Changing a nanobody against the endoribonuclease YbeY

The target is the endoribonuclease YbeY: MILSDEKCDFLESIASFLSPKDVELVFVDSKEMQEINLEQRKQDKTTDVLSFPLENIDESLPLGSVVINVDLAKEKAKELGHSYEEEISLLFIHAMLHLLGFDHENDNGEMREKEKELIEHFNLPKSLIVRTLED

The starting nanobody, numbered sequentially along its chain, is: EVQLVESGGGLVQPGGSLRLSCAASGRYSIPYFDGWFRQAPGKGRELVASIMVILGSTYYPDSVEGRFTISRDNAKRMVYLQMNSLRAEDTAVYYCAAETLYRRHVSYSYWGQGTQVTVSS

Structure prediction before any mutation:
């Protein structure tokens, strides 16, 4: 189940497909994202999505937290010609895989292949398959 | 490296109160998760309070909800557990824990050494 202050029902099928655990989801603007990124990663710049995994220290805790920059999601959706919800879905998939322990910087392509499978499974635009997200 | 040290434990009568403190020292990564756990003899470690910093949400299991309160003081790098209406079953060693980013998308857990709380007549 997605724990959020905002409506995101369209993501629940993706979340439940990937994990039985809850996940926090926070939507922020570019300024808020810049502040979070500076505080948590010491990078004074905005970005499109951040993930904050929890180690498996208690079964009652969520998988972790996902933070999505709605400003950049709207811009990228317009630029690439797909919907806002499709862009959010891509960012959410990417962050969820990081919460599950995937790491495209230190793997042999497993995360990229998993992203491709999920994009196809959920009928997301094929243009999302060729895109590499930065963390 | 972050080091966590608990204090404030002790002996208290049923119905009493204690306030536990968790002091963080060392180089500071700001945690995005803070929690209090306890372990009674012969039992597993269980979560009794947590805060997910990004959303600001708190969690308490039913056994302590309404009696325990977690709070933070970022300026002092302190986390607190206020324990009210204590019961014998709250007797345990209490540990604070925090999660920080170790590197991009990877977390690390830090744990204190624990403080004993004993609730007895």
């Amino acid at each position: 189940m997605i724990l959020s202050d905002e409506k995101c029902d369209f993501l629940e099928s993706i979340a439940s497909f990937l994990s039985p655990k809850d996940v926090e989801l926070v939507f922020v603007d570019s300024k808020e994202m810049q502040e979070i990124n500076l505080e948590q990663r010491k990078q004074d710049k905005t970005t499109d999505v951040l993930s904050f995994p929890l180690e498996n220290i208690d079964e009652s805790l969520p998988l972790g937290s996902v933070v999505i920059n709605v400003d950049l999601a709207k811009e990228k959706a317009k630029e690439l010609g797909h919907s806002y919800e499709e862009e959010i879905s891509l960012l959410f998939i990417h962050a969820m895989l990081h919460l599950l322990g995937f790491d495209h910087e230190n793997d042999n392509g497993e995360m990229r292949e998993k992203e491709k499978e999920l994009i196809e499974h959920f009928n997301l635009p094929k243009s999302l398959i060729v895109r590499t997200l930065e963390d | 490296e972050v080091q966590l040290v608990e204090s404030g434990g002790g002996l208290v009568q049923p119905g009493g109160s204690l306030r536990l403190s968790c002091a963080a020292s060392g180089r500071y990564s700001i945690p995005y998760f803070d929690g209090w756990f306890r372990q009674a003899p012969g039992k597993g470690r269980e979560l009794v309070a947590s805060i997910m910093v990004i959303l600001g949400s708190t969690y308490y299991p039913d056994s302590v909800e309404g009696r325990f309160t977690i709070s933070r003081d970022n300026a002092k790098r302190m986390v607190y557990l206020q324990m009210n209406s204590l019961r014998a079953e709250d007797t345990a060693v209490y540990y604070c824990a925090a999660e920080t980013l170790y590197r991009r998308h990877v977390s690390y857990s830090y744990w204190g050494q624990g403080t004993q709380v004993t609730v007895s007549s």

All structures and effects on binding described here are computed and have not been tested experimentally.

The first candidate, S50I/I54L/L55Q, is predicted to leave the nanobody a much weaker binder. Binder Ile54 touches target Val26 and Phe52, whereas leucine keeps only Phe52. Gln55 adds hydrogen bonds to the target backbone and Ile50 meets target Leu61, but binder Phe33 loses Leu61 and Met52 loses target Pro62. The new contacts may cost more in surrounding fit than they repay. The starting design remains the parent, the best design so far.

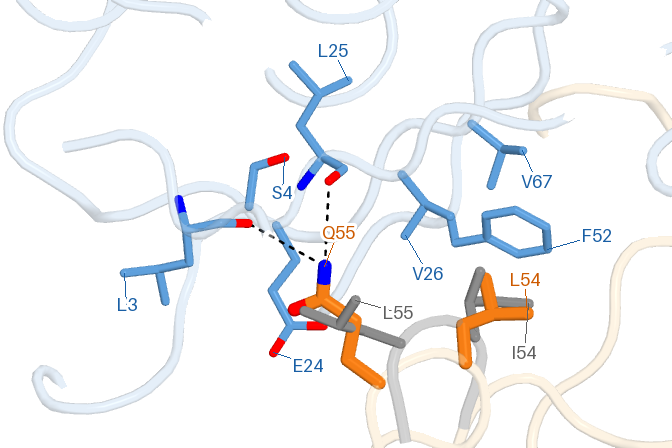
L55Q and I54L near target Glu24, Val26 and Phe52, with old side chains gray, new ones orange and target residues blue. The close-ups each come from a single predicted structure, whose polar contacts are dashed; the discussion ignores those that don't recur across predictions.

Once Y32W/E99Y/Y108F is made, the modelled interaction is undermined. Binder Tyr32 and Glu99 hydrogen-bond to the backbone of target Pro53 and Glu55, respectively. Their bulkier replacements both reach target Ile57 but form neither bond, and position 108 loses its faint contact. Added aromatic surface seems a poor exchange for those polar bonds.

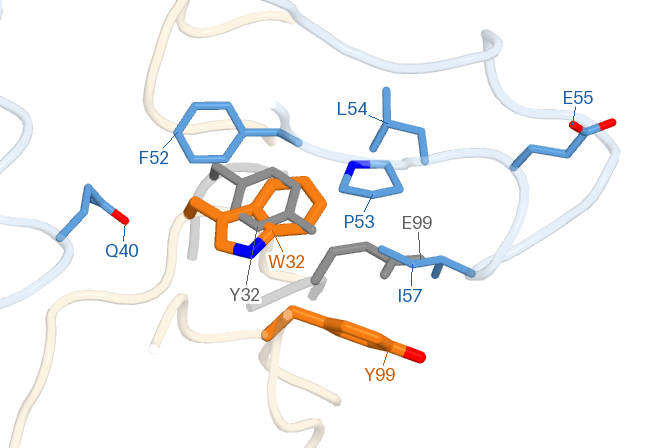
Y32W and E99Y beside target Phe52, Pro53, Glu55 and Ile57.

Following I30G/Y32N/R103G, predicted binding is reduced. Binder Asn32 keeps the bond to the target Pro53 backbone but covers less surface than tyrosine. Gly30 gives up target Glu39 and a hydrogen bond to target Gln40, while Gly103 forfeits the salt bridge to target Asp103. Any of these losses could contribute.

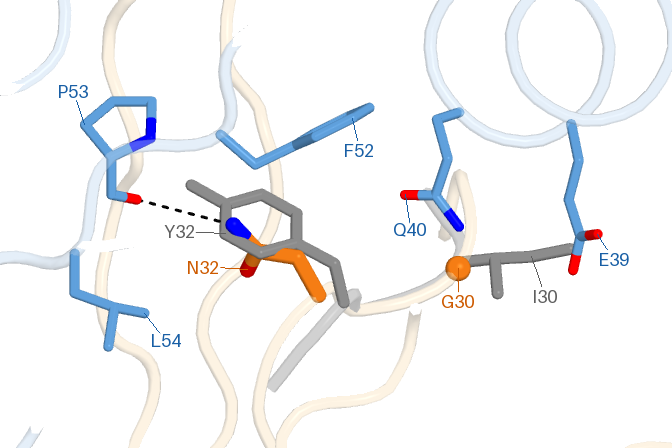
Y32N and I30G with target Glu39, Gln40, Phe52 and Pro53.

The computed affinity of R103H comes out about even with the parent's. The salt bridge to target Asp103 disappears, and histidine only grazes target Asn106. That bridge apparently adds little, as is common for charge pairs that compete with water. The parent keeps Arg103.

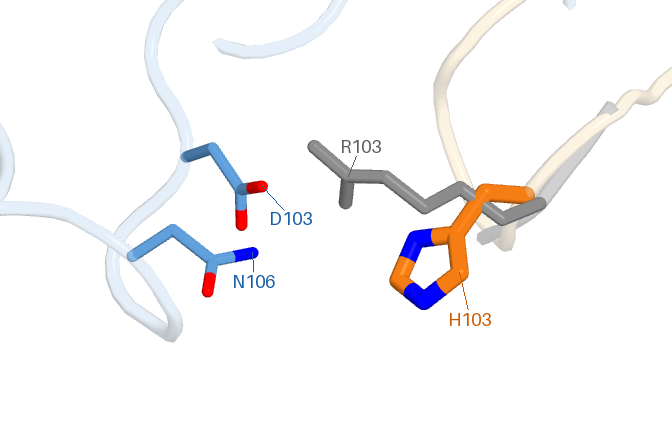
R103H beside target Asp103 and Asn106.

E99Q is expected to make the nanobody a stronger binder. Like glutamate, Gln99 in CDR3 rests against target Leu54 and Glu55 and bonds to the Glu55 backbone. The shape is nearly the same, but a negative charge next to an acidic target residue is gone, which probably relieves repulsion. Binder Ser107 and Ser109 also gain hydrogen bonds to Glu55. This candidate becomes the parent.

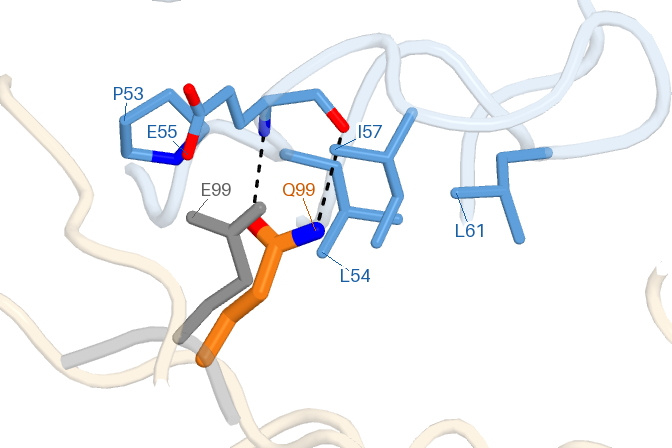
E99Q beside target Leu54 and Glu55.

With F33Y/I54T/S57I in place, the predicted interaction is greatly weakened. Binder Tyr33 keeps phenylalanine's partners, but Thr54 leaves the hydrophobic patch of target Val26, Phe52 and Val67 and touches target Ile36 instead. Binder Ile57 cannot supply serine's hydrogen bond to target Glu24. A plausible reading is that CDR2 now has a polar group where a nonpolar one fits, and the reverse.

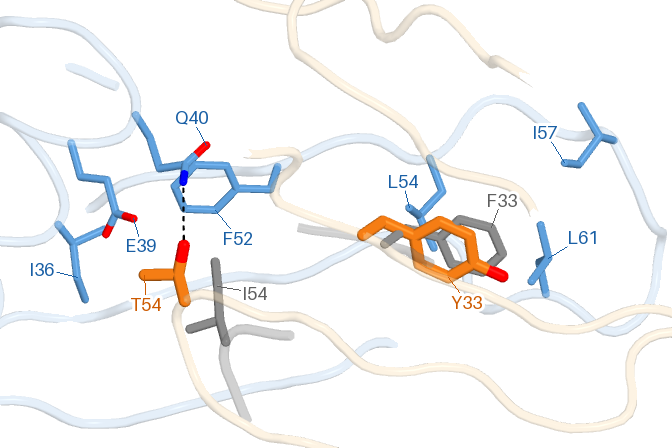
I54T and F33Y with target Ile36, Phe52, Leu54 and Leu61.

After Y32H/H105Y/Y108K, modelled binding is enhanced. Binder His32 is smaller than tyrosine but retains target Phe52 and the bond to the Pro53 backbone. Tyr105 still lies against target His98 and Asp135, trading a hydrogen bond to target Ser51 for one to His98. Lys108 hardly reaches target Glu55, though its charge may suit that acidic neighbor. No single change can be credited, and all three pass into the new parent.

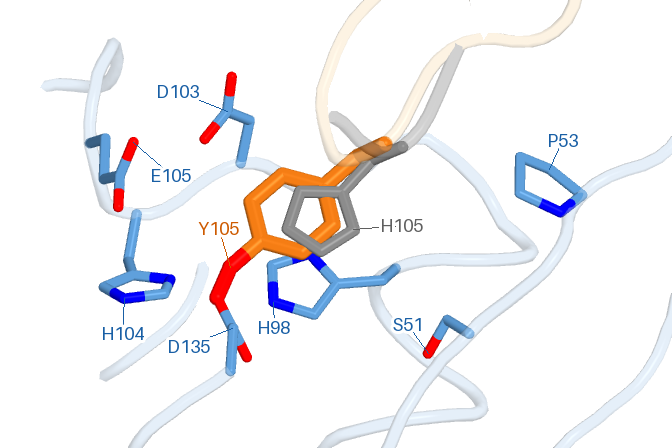
H105Y among target Ser51, His98 and Asp135.

In predicted affinity, P31L/H32R/S57H falls behind this parent. Binder Arg32 stays against target Phe52 but bonds to target Ser65 in place of the Pro53 backbone. Leu31 finds no lasting partner, and His57 touches target Leu3 while losing the bond to Glu24. As with tryptophan, losing the Pro53 bond from position 32 accompanies a setback, suggesting that it matters.

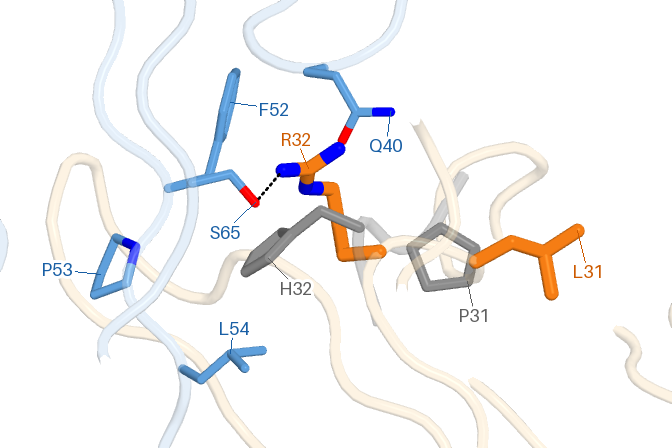
H32R and P31L with target Gln40, Phe52, Pro53 and Ser65.

Y28G/R104P/S109T leaves a binder predicted to be about as good as the parent. Pro104 abandons a salt bridge to target Glu105, but also removes a positive charge from beside target Arg41, so the effects may cancel. Thr109 preserves serine's bonds to target Glu55 and adds contact with target Ile57, while position 28 remains peripheral. These changes are not kept.

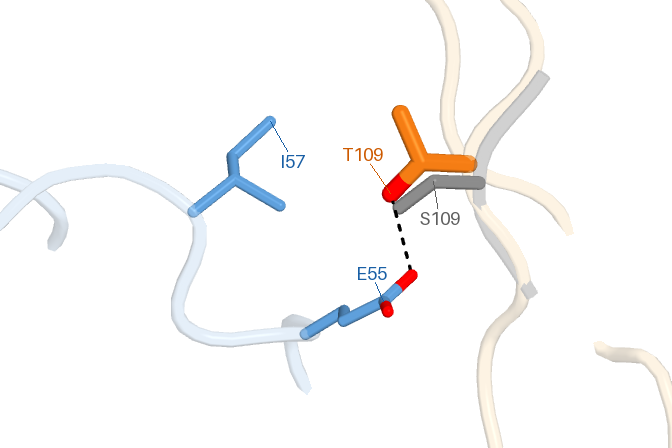
S109T beside target Glu55 and Ile57.

Once L55K/Q99P/L101V is made, the computed interaction is severely undermined. The candidate cannot be placed reliably on the target, so only the parent's contacts offer clues. There, binder Leu55 lies against target Glu24 and Val26, Gln99 bonds to the target Glu55 backbone, and Leu101 meets target Arg41 and Phe52. Proline cannot reproduce glutamine's hydrogen bond and may distort CDR3, but the cause is unresolved.

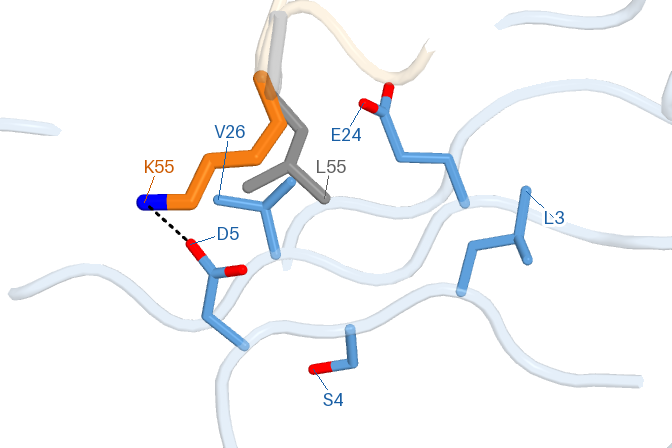
L55K with target Ser4, Asp5, Glu24 and Val26.

Following S57H alone, predicted binding is essentially unaltered. Binder Ser57 hydrogen-bonds to target Glu24, whereas histidine merely brushes target Leu3, Asp5 and Glu24. The serine bond therefore looks dispensable, which shifts suspicion in the earlier candidates with Ile57 or His57 toward their other changes. The parent stays as it is.

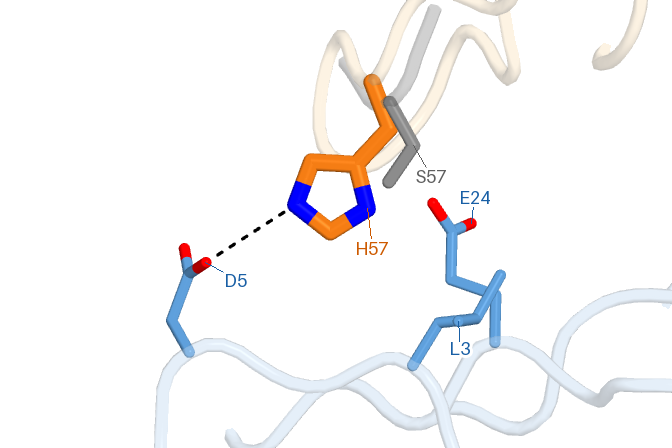
S57H near target Leu3, Asp5 and Glu24.

Set against the parent, I30G/L101A/R104E comes out roughly level in expected affinity. Binder Ala101 loses target Phe52, and Glu104 faces the like charge of target Glu105, although its backbone bonds to target Arg41. In CDR1, the backbones of Gly30 and Pro31 bond to target Glu39 and Gln40, perhaps compensating. Nothing is carried forward.

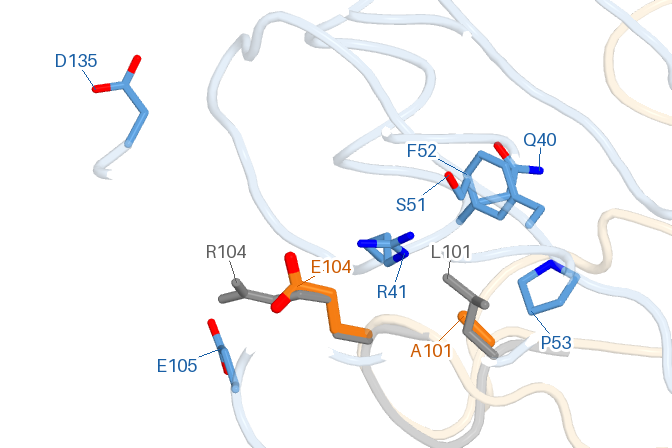
R104E and L101A with target Arg41, Phe52 and Glu105.

L55G/S57H/S107P yields a stronger predicted binder. Leucine's contacts vanish, but binder His57 now settles against target Leu3, Ser4 and Glu24 and hydrogen-bonds to Asp5 and Glu24. The backbones of binder residues 55 to 57 all bond to Glu24. In CDR3, Pro107 exchanges a hydrogen bond for broader contact along target Pro53, Leu54 and Glu55. Since S57H alone is neutral, glycine may give histidine the room or flexibility it needs, although proline could also account for the gain. This candidate becomes the parent.

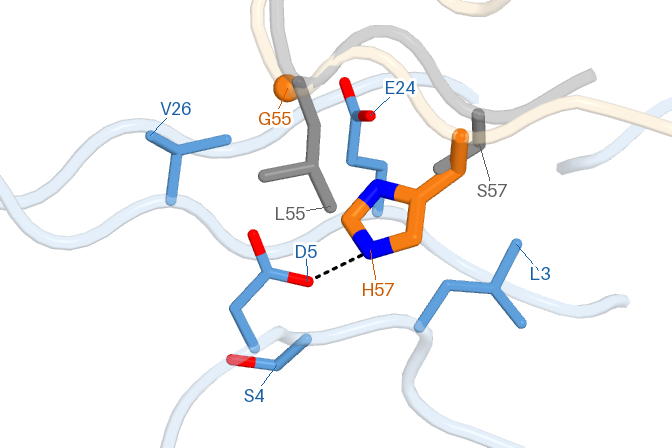
L55G and S57H with target Leu3, Ser4, Asp5 and Glu24.

When I30G/M52D/I54F is introduced, the modelled interaction is sharply weakened, and no dependable arrangement of the complex emerges. In the parent, Met52 lies among target Glu24, Leu54, Pro62 and Gly64, so aspartate would bring a charge to a largely nonpolar site beside another acid. Phenylalanine may also crowd the place of binder Ile54 against target Phe52 and Val67. These are likelier causes than Gly30, which an earlier combination tolerates.

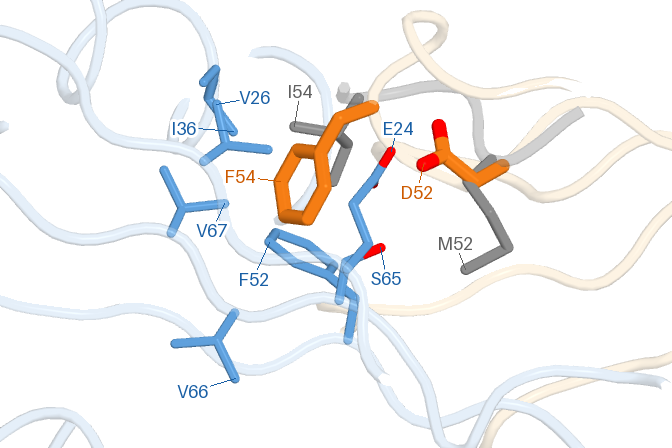
I54F and M52D laid onto the parent's pose, near target Glu24, Phe52 and Val67.

After I30N, computed binding is about the same. Binder Asn30 loses contact with target Glu39 but keeps the backbone hydrogen bond to target Gln40, so the side chain appears to matter little. Ile30 is retained.

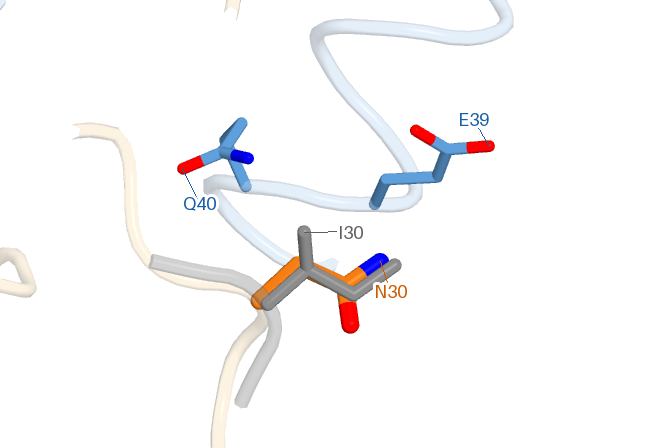
I30N beside target Glu39 and Gln40.

The best design overall carries Y32H/L55G/S57H/E99Q/H105Y/S107P/Y108K. It has a confidently modelled interface and is predicted to bind far better than the starting nanobody.

Its sequence is: EVQLVESGGGLVQPGGSLRLSCAASGRYSIPHFDGWFRQAPGKGRELVASIMVIGGHTYYPDSVEGRFTISRDNAKRMVYLQMNSLRAEDTAVYYCAAQTLYRRYVPKSYWGQGTQVTVSS

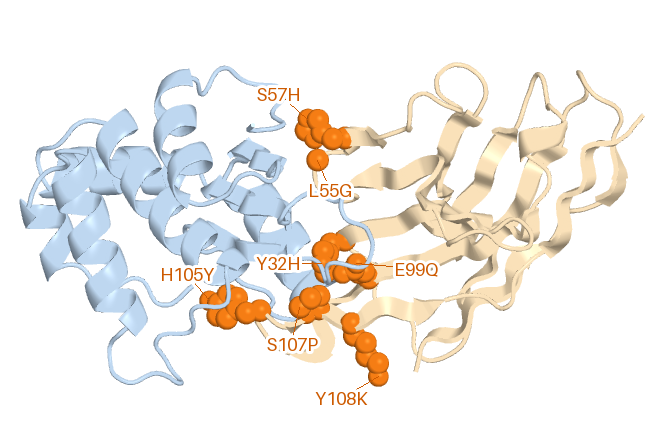
The final complex, with the target pale blue, the binder pale orange and side chains that differ from the start as orange spheres.

The predictions favor a binder that follows the target from Phe52 to Glu55 with close contact and hydrogen bonds to its backbone. On the binder, that means a ring at position 32 that can bond to target Pro53, such as histidine or tyrosine, neutral glutamine at 99, and a small hydroxyl side chain at 109. Binder Pro107 along this stretch and Tyr105 at target His98 and Asp135 belong to favored combinations, but only Gln99 shows a benefit on its own.

In CDR2, the predictions favor hydrophobic Met52 and Ile54, followed by glycine at 55 paired with histidine at 57 to engage target Asp5 and Glu24. Binder positions 30, 103 and 104 appear more forgiving. The changes to avoid, mostly inferred from combinations, are acidic residues at 52 or 99, tyrosine or proline at 99, tryptophan or arginine at 32, and a different shape or polarity at 54.